# Side-chain swaps in a minibinder against a bacteriophage protein

Target, a bacteriophage protein or one domain of it: MVTGTATVTKMGKGFTAMVSKVQALTKKEVLVGIPQDEAQRPGDGDMVNNAELLYLHTHGVRAPAMRAEMQKSINAGMKYSAAHSLYVQTHGSPAYAIPPRPVLEPAIRDSKAAIGKQVAGAYRAAMRGDMVGAERGLELAGMVAQNAARAWFENPKNKWPPNSQWTIKEKGSDSPLIDTGEMRKSITYVIRDMG

Starting 78-residue minibinder: MKRFEKTADPDEVMEVLDAADELKPGEIIEVVAIGGVSEETVRELKMLLELVISPEVPVEITMDKNEDGNYRVLVRRL

The target's helices present hydrophobic F15, M18, V22, Y123 and M127 beside basic K117, R124 and R128. The starting binder rests two helices against this surface and pairs two strands with the target's N-terminal segment. All structures and binding outcomes here are predicted rather than measured.

Each mutant is built from, and compared with, the working design, the best one so far. Residues belong to the binder unless assigned to the target.

## 1. T41I + V52G

In helix 2, T41 touches target M11, while V52 lies against target Y123 and M127 and hydrogen-bonds through its backbone to target R124. The pair is expected to hurt greatly and is discarded. No reliable pose emerges. Lost packing or a more flexible helix may contribute, but the swaps cannot be separated.

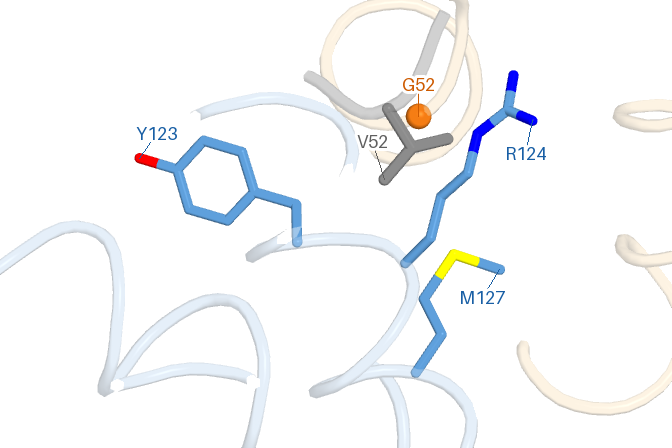
V52G is overlaid on the earlier pose near target Y123, R124 and M127, with the old side chain gray, the new residue orange and the target blue. In every panel, a dashed line is a polar contact in that particular model; the text follows the consensus of the predictions, so the two can differ.

## 2. L17A + T41I

L17 in helix 1 contacts target R124 and M127, and T41 again starts beside target M11. The score is essentially unchanged, so the working design stays. A17 only grazes target R124, while I41 adds target F15. Along helix 1, P10 and M14 gain contacts while P10 and V13 give up others, so gains and losses may cancel.

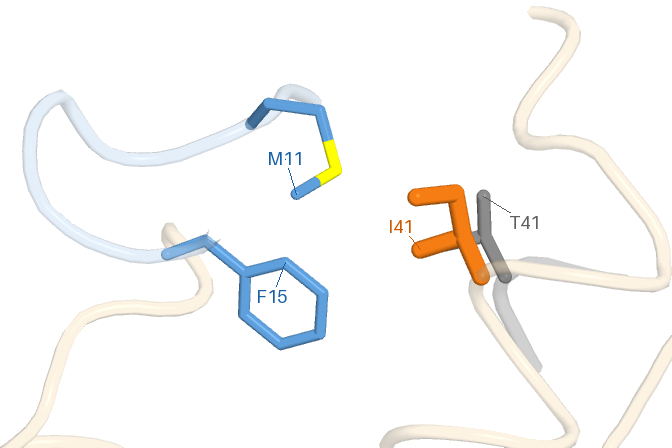
T41I is shown with target M11 and F15.

## 3. E5K + A8D

E5 in strand 1 rests on target T7, and loop residue A8 on target V8 and M11. This mutant is expected neither to help nor to hurt, and is set aside. D8 hydrogen-bonds to the backbone of target G12, perhaps offsetting K5's fainter contact with target T7 and V13's loss of target F15.

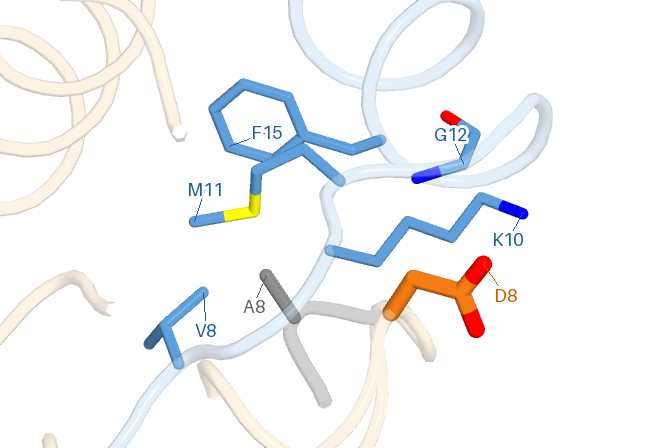
A8D is shown with target V8, M11, G12 and F15.

## 4. M1D + V13Y

The terminal M1 touches target T3, while V13 in helix 1 sits among target F15, M18 and M127. By the score, the mutant is far inferior, and it is dropped. Its placement is uncertain. Tyrosine may be too large for valine's hydrophobic niche, although M1D could also matter.

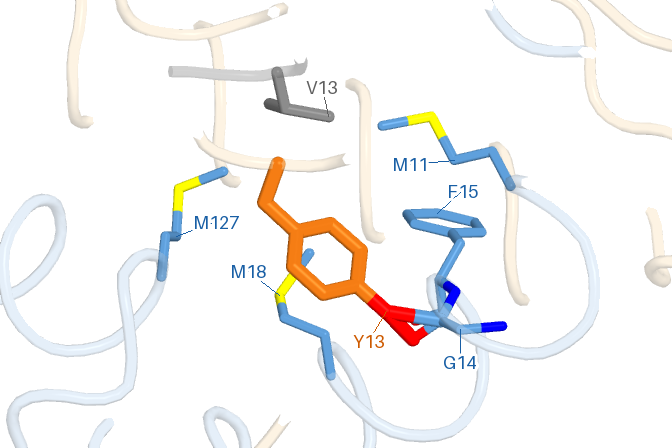
V13Y is shown among target F15, M18 and M127.

## 5. L17A + L23V

L17 lies against target R124 and M127, whereas loop residue L23 has no consistent target contact. Together the swaps are expected to help, and this becomes the working design.

A17 only brushes target R124, as V23 does target T3. However, P10 reaches target M127 and M14 gains target R124 and R128, while P10 loses target G14 and V13 loses target F15 and M18. The smaller alanine plausibly lets helix 1 settle differently. Mutant 2 gains the same helix 1 contacts without benefit, so these alone do not explain the improvement.

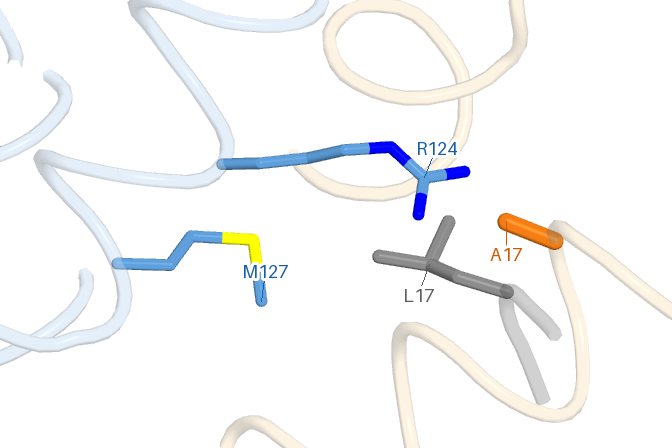
L17A is shown beside target R124 and M127.

## 6. D18A + I34Q

D18 in helix 1 forms a salt bridge with target R124. Loop residue I34 touches target T7 and T9 and shares a backbone hydrogen bond with target V8. The mutant is markedly inferior by the score and is not kept. No dependable pose is found. Losing the charge pair, replacing a branched hydrophobic side chain with a polar one, or both could be responsible.

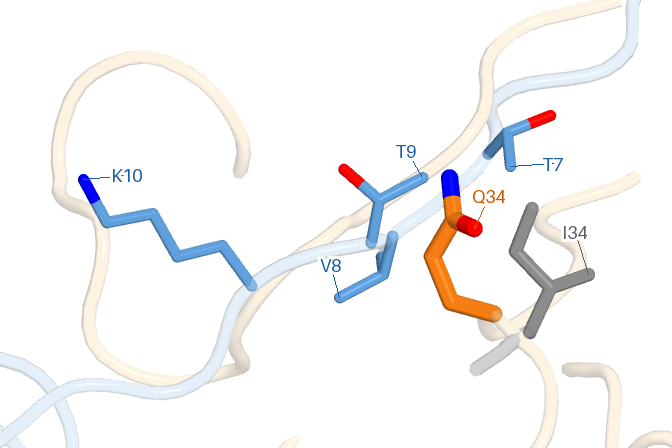
I34Q is overlaid on the earlier pose near target T7, V8 and T9.

## 7. A8G + V32T

A8 now touches target M11 and F15, and V32 in strand 2 pairs with the backbone of target A6 and V8. The result is about level with the working design, which stands. G8 makes only glancing contacts, while neighboring T7 gains target V8. T32 preserves the pairing, probably because threonine shares valine's strand-friendly branched shape.

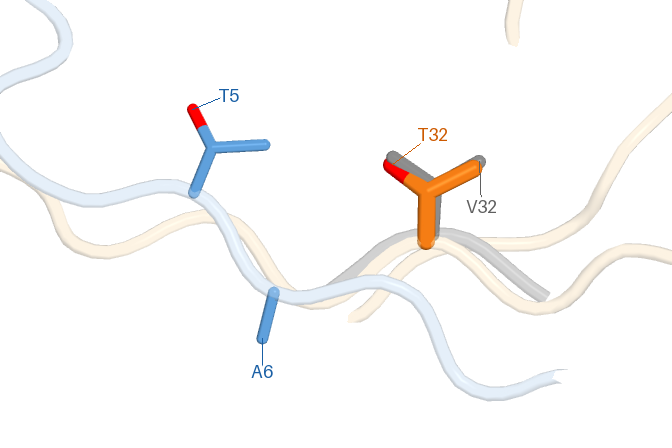
V32T is shown with target T5 and A6.

## 8. K2N + M14W

K2 in strand 1 scarcely reaches target T5, whereas M14 in helix 1 nestles against target R124, M127 and R128. These swaps are expected to hurt severely and are rejected. The binder cannot be placed reliably. A rigid indole may not fit where flexible methionine does, though its effect is not isolated.

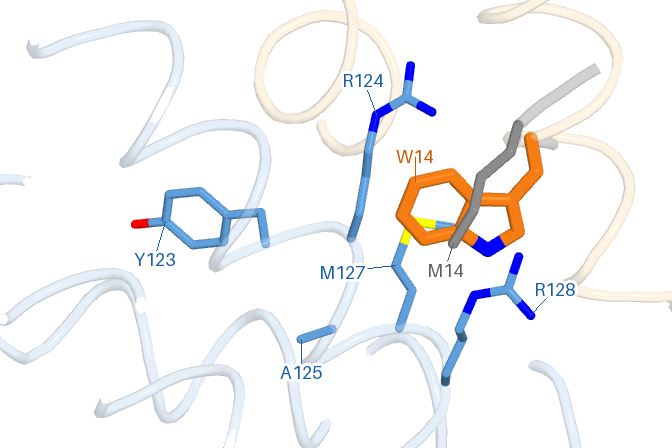
M14W is overlaid on the earlier pose near target R124, M127 and R128.

## 9. P10V + L45W

P10, early in helix 1, contacts target M18, M127 and R128, and L45 in helix 2 grazes target F15. The score rates this mutant far inferior, leaving the working design in place. Without a trustworthy pose, the reasons are tentative: proline may shape the helix start, and tryptophan may crowd its neighbors.

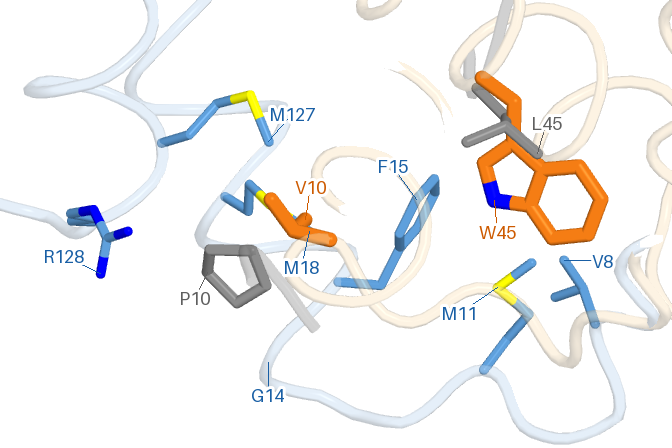
P10V + L45W is overlaid on the earlier pose near target F15, M18, M127 and R128.

## 10. I34Y + L51F

I34 lies along target T7, V8 and T9, and L51 in helix 2 leans on target Y123. The combination is expected to hurt substantially and is discarded. No convincing complex forms in the model. Either aromatic ring could be too bulky for a site that accommodates an aliphatic side chain.

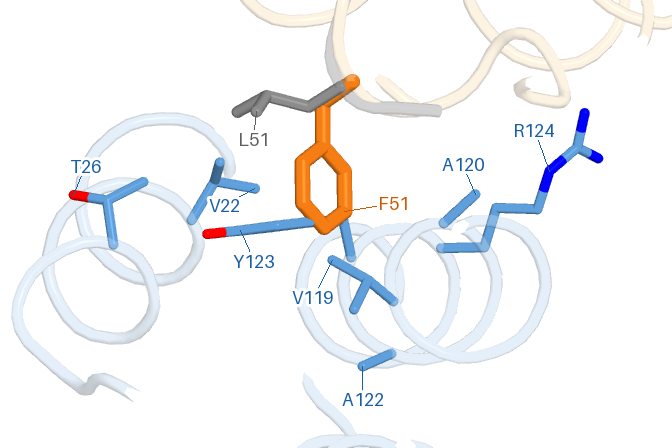
L51F is overlaid on the earlier pose near target V22, T26 and Y123.

## 11. M14V + P55L

M14 spans target R124, M127 and R128, while loop residue P55 sits against target G116. This mutant is much inferior by the score and is dropped. Its binding mode is unresolved. Valine lacks methionine's reach and suits helices less well, and leucine may loosen the loop, so either could contribute.

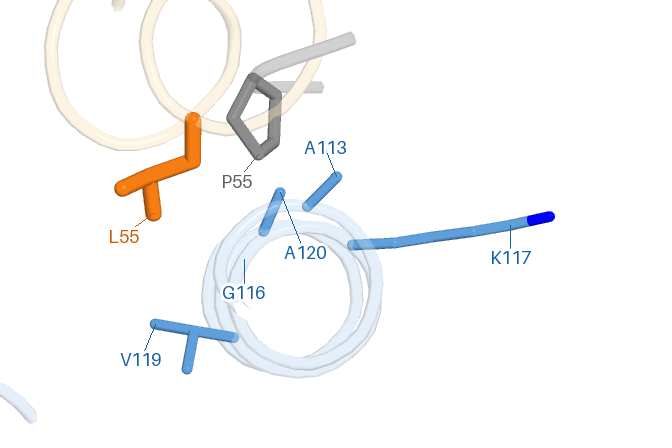
P55L is shown with target A113, G116, K117 and A120.

## 12. E30H + L51I

E30 in strand 2 pairs with the backbone of target G4 and A6 and hydrogen-bonds to target T5. L51 contacts target Y123. The swaps are expected to hurt badly, and neither is retained. No pose is dependable. Histidine may disturb the polar contact, or isoleucine's different branching may fit the helix poorly.

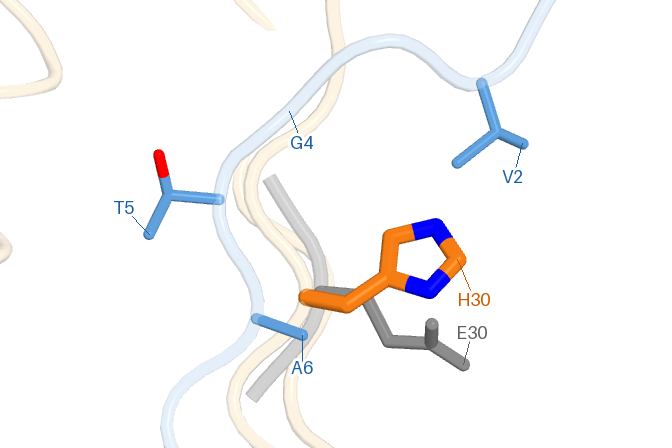
E30H is shown with target G4, T5 and A6.

## 13. K6F + E56D

K6 in strand 1 only skims target T7, V8 and T9, as loop residue E56 does target A113 and K117. Far superior by the score, this mutant becomes the working design.

The pose shifts and F6 rests on target F15. P10 gains target G14 and F15, and V13 also reaches target F15. Lost contacts include P10 with target M127 and M14 with target R124. Because D56 remains peripheral, a hydrophobic cluster around the two phenylalanines is the likelier explanation, although K6F is not tested alone.

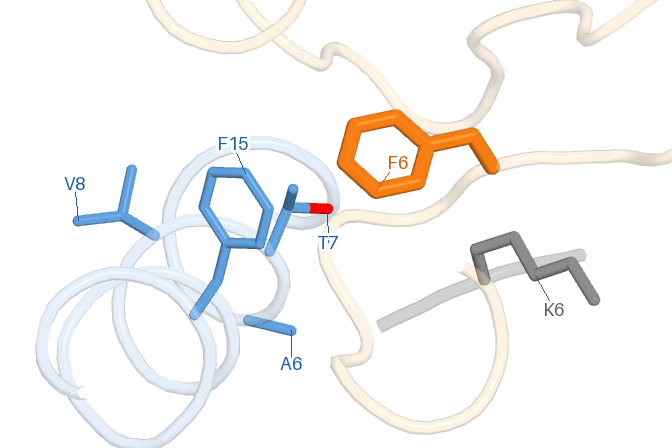
K6F is shown with target T7, V8 and F15.

## 14. V52G + D56E

V52 contacts target Y123, R124 and M127, while D56 lightly touches target A113 and K117. The pair is expected to help, and both swaps enter the working design.

G52 keeps the backbone hydrogen bond to target R124 despite losing valine's packing, and M14 regains that arginine. The restored E56 forms a salt bridge with target K117, plausibly through its longer reach. V52G also appears in the far inferior mutant 1, so its effect may depend on the surrounding sequence and pose. Neither swap can take sole credit.

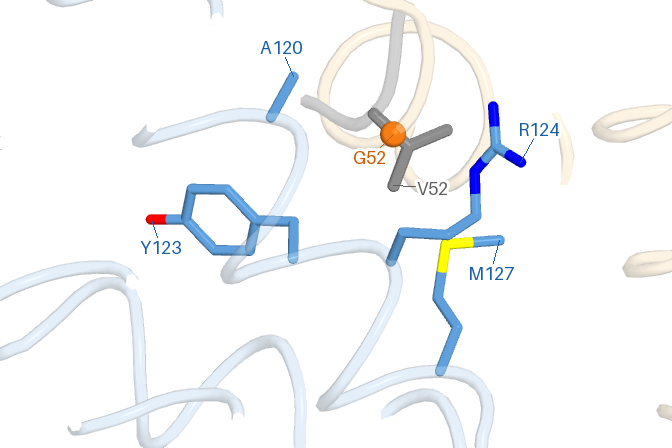
V52G is shown with target Y123, R124 and M127.

## 15. D21Q + L45M

D21 in helix 1 forms a salt bridge with target R124, and L45 just reaches target F15. The score hardly moves, and the working design is retained. Q21 loses the salt bridge while M45 meets target F15 more fully, suggesting an even trade.

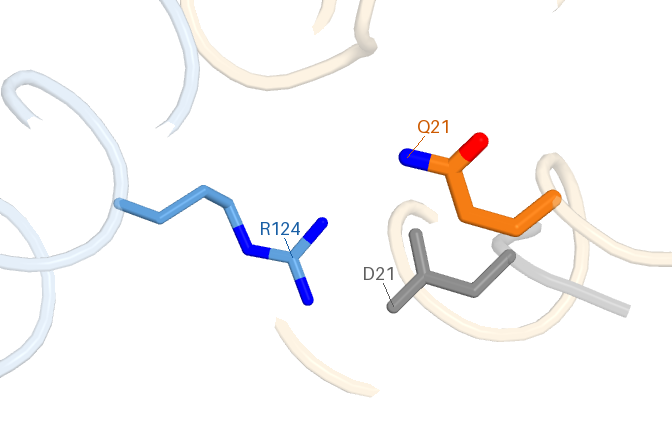
D21Q is shown beside target R124.

## 16. P10V + L45Q

P10 now sits against target G14, F15 and M18, with L45 at the edge of target F15. This pair is expected to hurt greatly and is rejected. No reliable pose remains. Both mutants containing P10V fare poorly, which suggests a role for proline, but both also replace L45, here with a polar side chain.

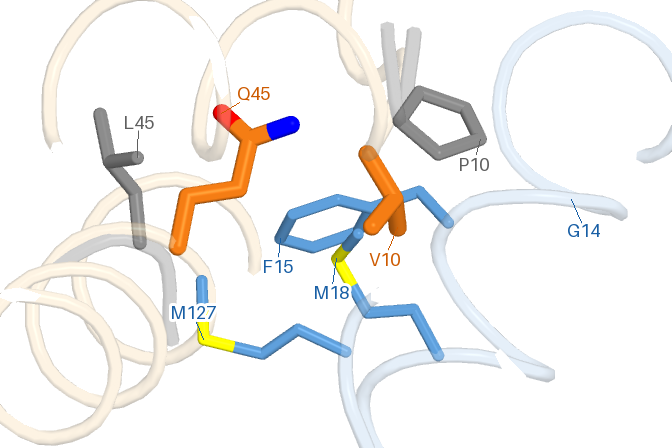
P10V + L45Q is overlaid on the earlier pose near target G14, F15 and M18.

## What the target wants from a binder

The best design overall is mutant 14: MKRFEFTADPDEVMEVADAADEVKPGEIIEVVAIGGVSEETVRELKMLLELGISPEVPVEITMDKNEDGNYRVLVRRL

It differs from the start by K6F + L17A + L23V + V52G and is far superior by the score, with a confidently predicted interface centered on the target's helices.

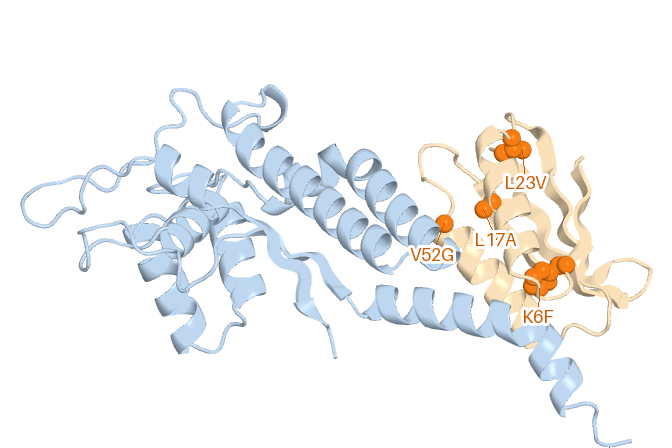
The final complex shows the target in pale blue and the binder in pale orange, with side chains that differ from the start as orange spheres.

The predictions favor a hydrophobic cluster around target F15 and M18, built from aromatic F6, compact P10 and V13, and L48, which also reaches target V19, V22 and M127. They favor flexible M14 against target M127 and the nearby arginines, leucine at 51 against target Y123, and proline at 55 against target G116. Small residues at 17 and 52 suit the final pose, though their value appears to depend on accompanying swaps.

Acidic side chains complement the basic rim, with D18 and D21 at target R124 and E56 at target K117. The D21 bridge appears dispensable, at least alongside L45M.

The predictions disfavor mutants that put large aromatics at 13, 14, 45 or 51, add β-branching at 14 or 51, remove P10 or P55, or replace E30 or I34. Each of these cautions rests on paired swaps, so the individual costs remain uncertain.